# A helical minibinder against the flagellar chaperone FliS

The starting design was a 65-residue, three-helix minibinder lying against the helices of FliS, a bacterial flagellar secretion chaperone.

Target sequence: MVQTQASNIYHRTAIETAEPIQLIILCYDAAINDLKRAAELHERREMNEAYRKIRHAQDIITELLVDLDYERGGDIARSLNRLYNFILRQLIGINSREDTSIYDHLVRILSELRDGWEAIRLSPSQTPVKVGLLPRNWQASA

Starting design: MRSEEEREFLEEIIEFLEELVDGSEDPVEREMIRRMVEGVYEQLKDSGSPRLIRRARRLLRRLRR

Modelled complex:
């Protein structure tokens, strides 16, 4: 109960160095890097490797989607749900497209969101929304 | 030059962002949506699609509170 650091114990790295929003940003960065690499591989017609990068990005985004806390996050969590599902739908068919600029557009959207999370992390704001944007498994009490 | 696939994708993003703005009242959510719209707007400026550019610009105006 006085174990605010107990929620950090569930994730060893988060307990020692990283804030929960920092973990979200790392997920975004990983997905972004996957899609950038997939675009390069797609342009070189290395489609098996491109597919593996796309799959990894999908897994990351699915994890972000599943961990949304709708009770605490409210409208923002619902909007992120719609956004993550939109991105996942775009990724399903992306490897069959001839125009690889679509990768760049998805990267741009994720990068803008990532920068939005960074702005929240650096803000001294006490808005309740900040708590609701964290994945459920980073919220201490049950 | 932009392809038809790219144009259709950008239009789909704009439609999606319009729906998000319609439902948004939270300042943090609106700021995150605004960032996405700005990113799409910059990509549209090179496309030569006046209709999509106008839609994105209108969204930015709606988000400037």
């Amino acid at each position: 109960m006085v174990q605010t650091q107990a929620s950090n114990i569930y994730h060893r790295t988060a307990i020692e160095t990283a804030e929960p929003i920092q973990l979200i940003i790392l997920c975004y960065d990983a997905a972004i890097n996957d899609l950038k690499r997939a675009a390069e591989l797609h342009e070189r017609r290395e489609m098996n490797e491109a597919y593996r990068k796309i799959r990894h990005a999908q897994d990351i985004i699915t994890e972000l989607l599943v961990d949304l806390d709708y009770e605490r996050g409210g409208d923002i969590a619902r909007s992120l749900n719609r956004l993550y599902n939109f991105i996942l739908r775009q990724l399903i068919g992306i490897n069959s497209r001839e125009d690889t600029s679509i990768y760049d557009h998805l990267v741009r959207i994720l990068s803008e969101l990532r920068d939005g999370w960074e702005a929240i992390r650096l803000s001294p704001s006490q808005t309740p929304v900040k708590v609701g944007l964290l994945p459920r498994n980073w919220q201490a009490s049950a | 030059m932009r392809s038809e696939e790219e144009r259709e994708f950008l239009e789909e993003i704009i439609e999606f962002l319009e729906e998000l703005v319609d439902g948004s009242e939270d300042p943090v959510e609106r700021e995150m949506i605004r960032r996405m719209v700005e990113g799409v707007y910059e990509q549209l400026k090179d496309s030569g699609s006046p209709r999509l550019i106008r839609r994105a610009r209108r969204l930015l105006r709606r988000l400037r509170r």

All structures and binding changes described here were computational predictions, not experimental observations.

The binder's first helix laid Phe9, Ile13, Phe16 and Leu20 along a surface running from the target's His105 past Phe86 to Ser79. Its second helix added Met32 and Met36 against the target's Leu113, while the third stayed clear. Polar contacts lined the edges. Each variant was compared with its parent, the best design up to that point.

## 1. Glu12 to Ser

Changing Glu12 to Ser in the first helix had a negative predicted effect. The glutamate had rested on the target's Phe86 and hydrogen-bonded to its Gln90. Serine was probably too short to do either, although the variant could not be placed reliably enough to tell.

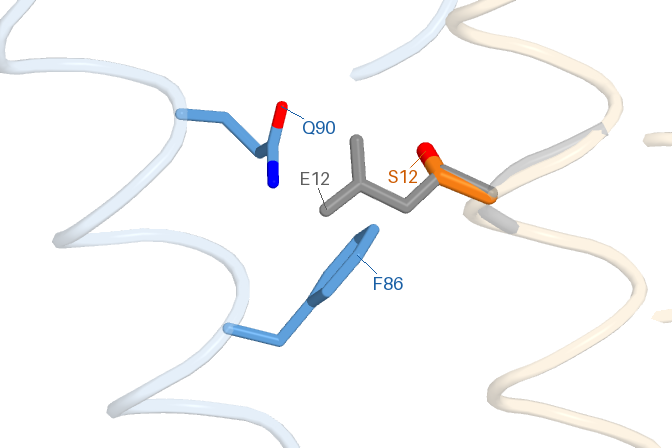
Glu12 to Ser near the target's Phe86 and Gln90, with the old side chain gray, the new one orange and target residues blue. Each close-up shows one of several predicted models, with close polar atoms joined by dashes; the description keeps to bonds found in a majority of the models.

## 2. Ile13 to Phe and Ile53 to Leu

With Ile13 to Phe and Ile53 to Leu together, predicted affinity was much higher. Phe13 met the same target residues as the isoleucine, Phe86 and Ile109, and its ring may have filled that hydrophobic space more fully. Position 53, in the third helix, stayed off the target, but the two contributions could not be separated. Both edits were carried forward.

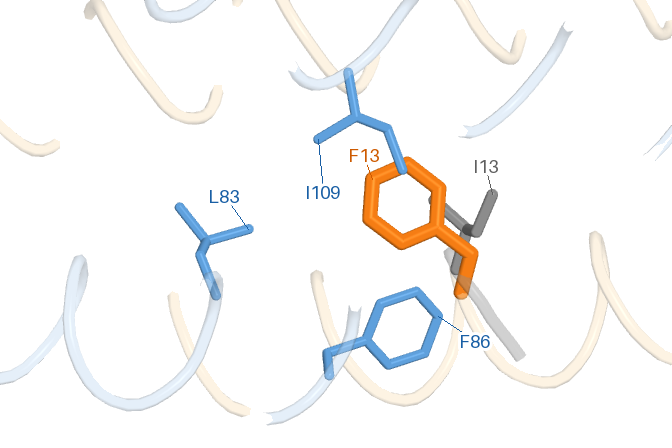
Ile13 to Phe with the target's Leu83, Phe86 and Ile109.

## 3. Ser24 to Leu

The Ser24 to Leu variant ranked lower. Neither side chain at this loop position held a contact with FliS. Nearby, the binder's Val28 left the target's Ile76 as its Glu29 moved onto it, so any cost was probably indirect.

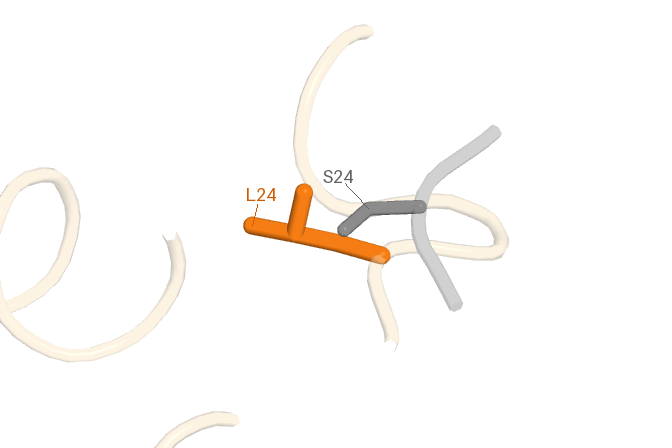
Ser24 to Leu, with no target residue near enough to draw.

## 4. Leu20 to Val

Leu20 to Val was predicted to bind much worse. From the first helix, leucine had packed against the target's Ser79 and Arg82, which valine only grazed. The binder's Met36 also lost the target's Leu83. The position seemed to need reach as well as hydrophobicity.

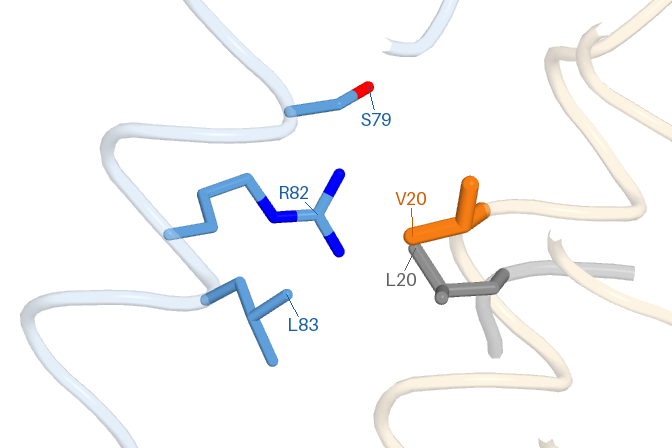
Leu20 to Val beside the target's Ser79, Arg82 and Leu83.

## 5. Asp26 to Asn

Predicted affinity was lower for Asp26 to Asn. Both versions of this loop residue lay against the target's Ile76, and the binder's Glu29 shifted from the target's Asp75 to Ile76. These contacts gave no clear reason for the loss.

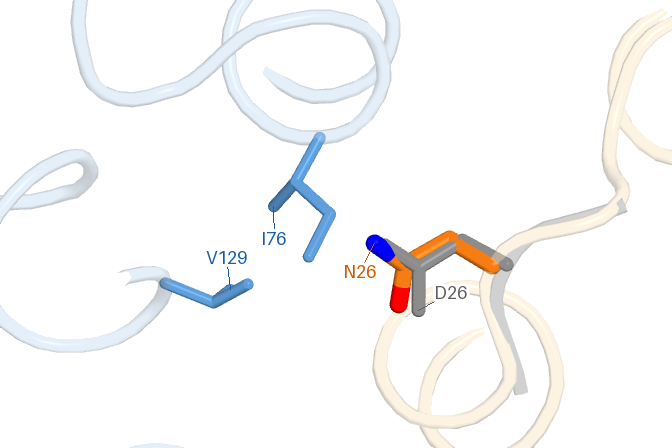
Asp26 to Asn with the target's Ile76 and Val129.

## 6. Glu6 to Arg

For Glu6 to Arg, the predicted effect was strongly negative. In the first helix, the glutamate had packed against and hydrogen-bonded to the target's His105, despite sitting near its like-charged Asp99. Arginine might have relieved that repulsion, but no dependable binding arrangement emerged. The histidine interaction may have mattered more.

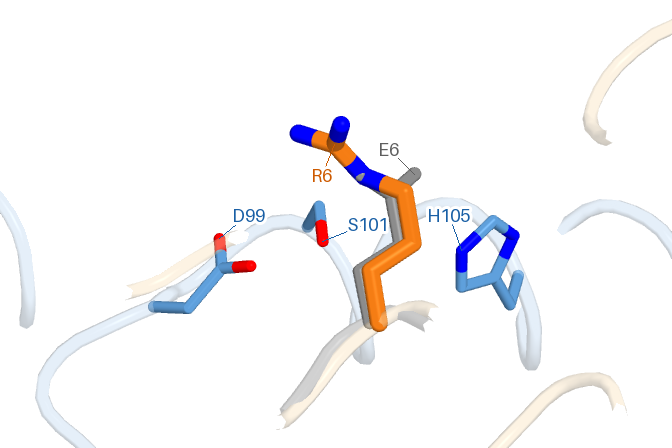
Glu6 to Arg near the target's Asp99, Ser101 and His105.

## 7. Glu29 to Ala

The Glu29 to Ala edit in the second helix ranked higher. Glutamate had hydrogen-bonded to the target's Ser79, but also brought its charge close to Asp75. Alanine nestled against Asp75 and Ile76, and the backbone of the binder's Glu25 and Asp26 gained hydrogen bonds to Asp75. Removing the repulsion probably let the loop settle. This variant became the parent.

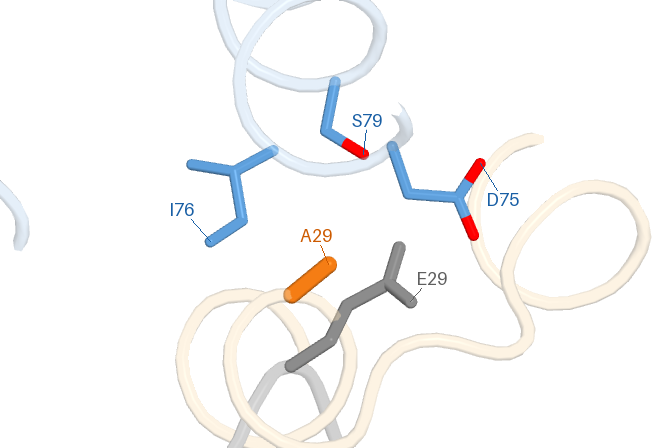
Glu29 to Ala with the target's Asp75, Ile76 and Ser79.

## 8. Glu19 to Trp

Glu19 to Trp was predicted to bind worse. The edit traded the first helix's salt bridge to the target's Arg82 for packing against the same residue. An indole can stack on arginine, but here the charge pair was apparently worth more. The binder's Met32 and Met36 also lost some hydrophobic packing.

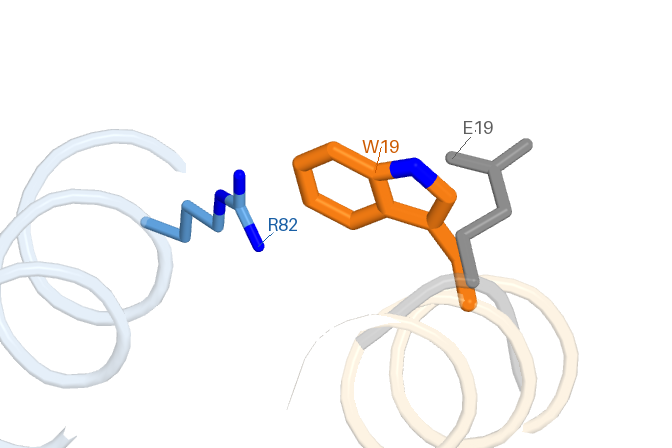
Glu19 to Trp beside the target's Arg82.

## 9. Leu20 to Lys and Glu31 to Met

A variant combining Leu20 to Lys with Glu31 to Met ranked far lower. Lys20 hydrogen-bonded to the target's Ser79, but gave up leucine's contact with Leu83 and put a positive charge beside Arg82. In the second helix, Met31 lost the glutamate's contact with the target's Gly132. The lysine was the likelier cause, given the valine result, though either edit could have contributed.

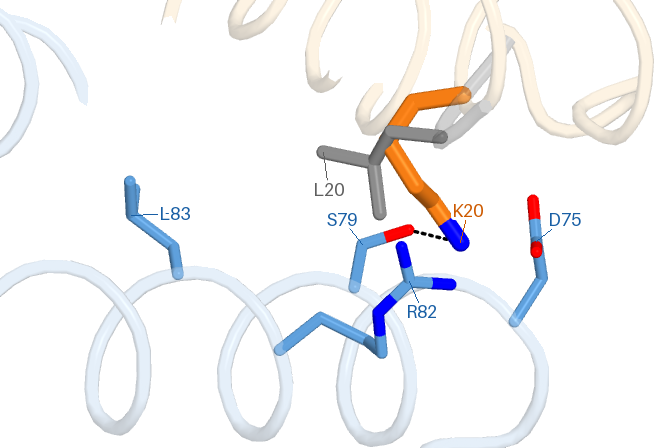
Leu20 to Lys among the target's Asp75, Ser79, Arg82 and Leu83.

## 10. Phe13 to Gln

Predicted affinity fell sharply with Phe13 to Gln. Glutamine still reached the target's Phe86 and Ile109, but a polar amide was presumably a poor substitute for a ring in such hydrophobic surroundings. The binder's Leu20 and Met32 also slipped off the target's Leu83.

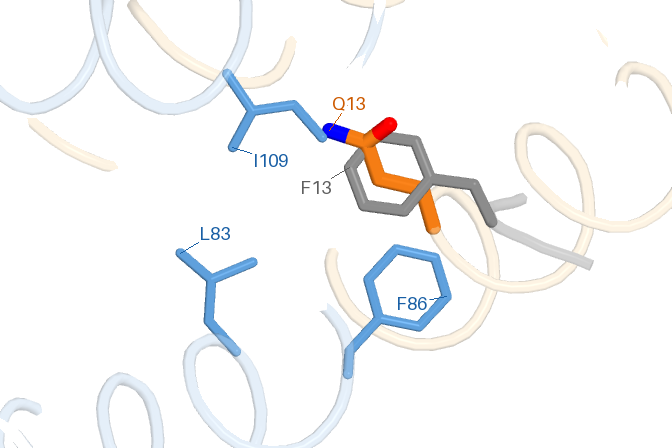
Phe13 to Gln with the target's Leu83, Phe86 and Ile109.

## 11. Glu38 to Val

Glu38 to Val left the ranking essentially unchanged. Neither residue at this second-helix position engaged FliS consistently, which probably explained the tolerance. The binder's Ser24 gained a hydrogen bond to the target's Asp75 without evident benefit, and the parent was retained.

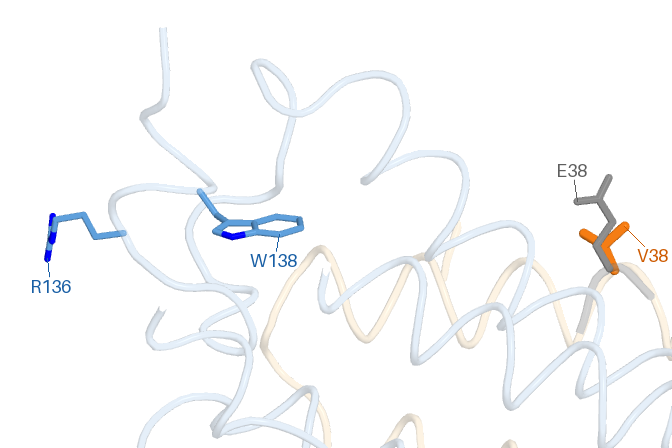
Glu38 to Val with the target's Arg136 and Trp138.

## 12. Phe13 to Val and Leu60 to Glu

Together, Phe13 to Val and Leu60 to Glu were predicted to bind far worse. Valine still touched the target's Phe86 and Ile109, but the binder's Leu20 and Met32 lost Leu83, just as with glutamine. That suggested bulk mattered at position 13. Position 60 stayed away from FliS, although a charge there could have unsettled the third helix.

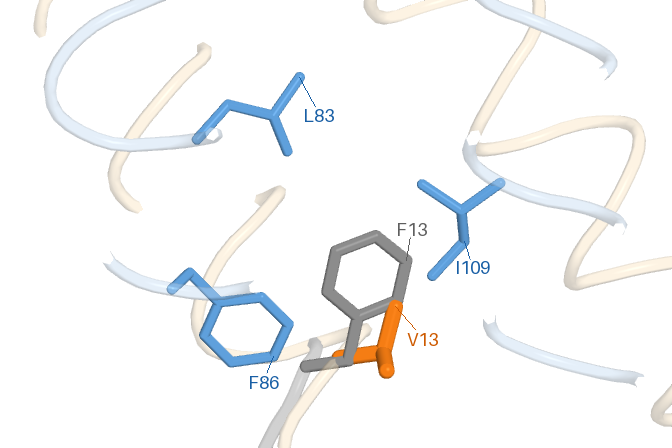
Phe13 to Val with the target's Leu83, Phe86 and Ile109.

## 13. Phe16 to Ile

The predicted effect of Phe16 to Ile was positive. Isoleucine kept the first helix's contacts with the target's Arg82 and Phe86 but let go of Leu83. Elsewhere, the binder's Phe9 reached the target's Ile109 and its Gln43 hydrogen-bonded to Arg108, while both second-helix methionines lost some packing. A smaller neighbour for Phe13 may have let the helix seat better. The edit was carried forward.

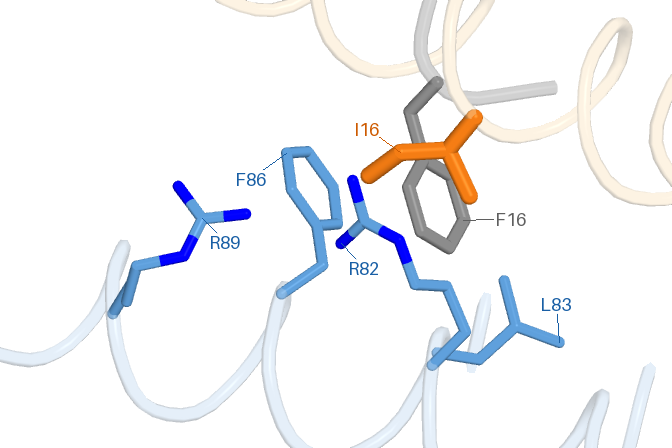
Phe16 to Ile with the target's Arg82, Leu83, Phe86 and Arg89.

## 14. Ala29 to Pro

Ala29 to Pro ranked much lower. Alanine had sat against the target's Asp75 and Ile76, whereas proline found no stable contact. Even the binder's distant Glu5 lost its hold on the target's Asp99. Proline lacks a backbone amide hydrogen, and it may have distorted the second helix enough to shift the whole binder.

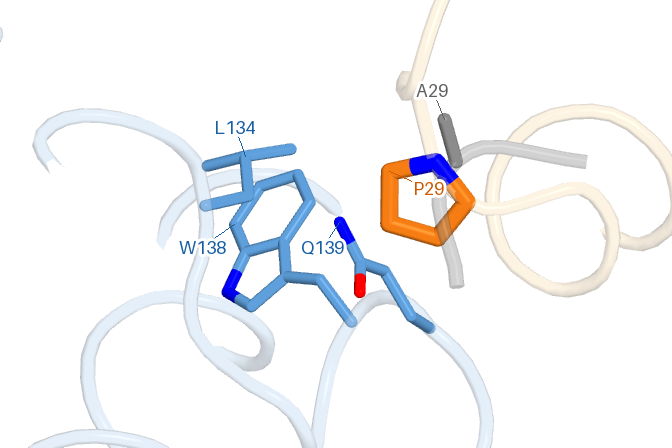
Ala29 to Pro, with the old binder laid onto the new pose and the target's Leu134, Trp138 and Gln139 drawn.

## 15. Gly39 to Ala

Predicted affinity was about the same after Gly39 to Ala. The added methyl group on the second helix touched the target's Glu112, which glycine had not. So small a contact with a charged residue apparently offered little, and the edit was not kept.

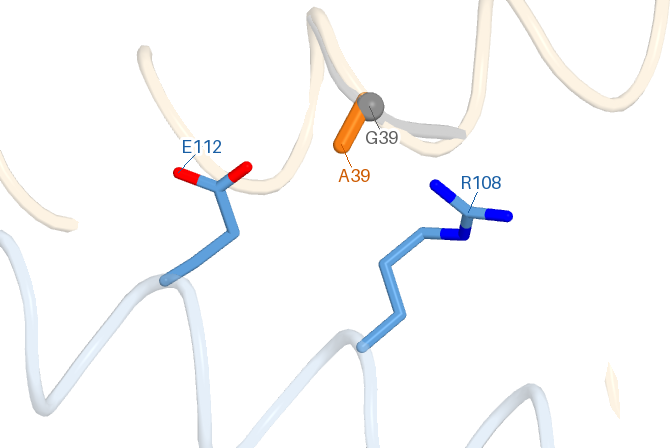
Gly39 to Ala near the target's Arg108 and Glu112.

## 16. Gln43 to Asp and Leu59 to Val

Pairing Gln43 to Asp with Leu59 to Val had a negative predicted effect. From the second helix, glutamine had packed on the target's His105 and Arg108 and hydrogen-bonded to the arginine. Aspartate made a salt bridge to Arg108 and a hydrogen bond to His105, but no longer packed against the arginine. Position 59 remained off the target. The lost packing or a weakened third helix could each have outweighed the new charge pair.

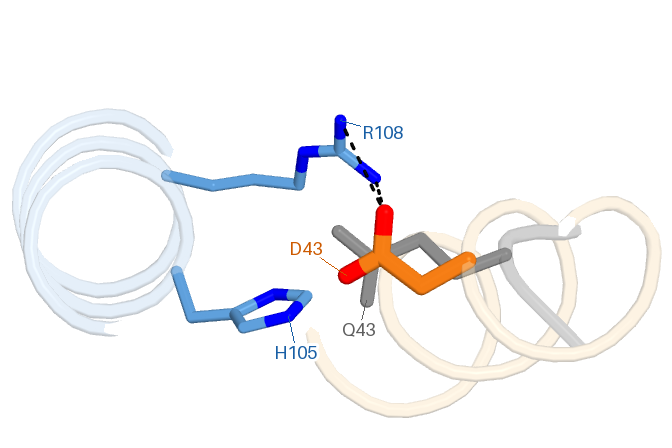
Gln43 to Asp with the target's His105 and Arg108.

## What FliS wanted from a binder

The best design was variant 13, carrying Ile13 to Phe, Phe16 to Ile, Glu29 to Ala and Ile53 to Leu. It ranked far higher than the start, and its interface was predicted with confidence.

Final design: MRSEEEREFLEEFIEILEELVDGSEDPVAREMIRRMVEGVYEQLKDSGSPRLLRRARRLLRRLRR

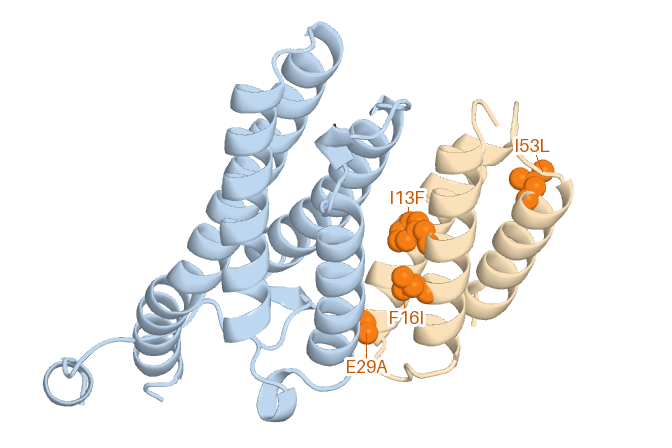
The final complex, with the target pale blue, the binder pale orange and side chains that differ from the start as orange spheres.

The predictions favored a hydrophobic stripe on the binder's first helix, sized position by position: phenylalanine at 13 against the target's Phe86 and Ile109, the smaller isoleucine at 16, and leucine at 20 reaching Ser79, Arg82 and Leu83. The binder's Phe9, Met32 and Met36 completed this core, though they were never varied.

Around the edge, the predictions favored glutamates at binder positions 6, 12 and 19, facing the target's His105, Gln90 and Arg82 respectively. Beside the target's Asp75, they preferred a small, neutral alanine at 29, with Ser24 and Asp26 retained in the loop.

They argued against a polar or small residue at binder position 13, a shorter or positively charged one at 20, and glutamate or proline at 29, with the caveat that Val13 and Lys20 appeared only alongside other edits. An added contact was not enough by itself to raise predicted affinity.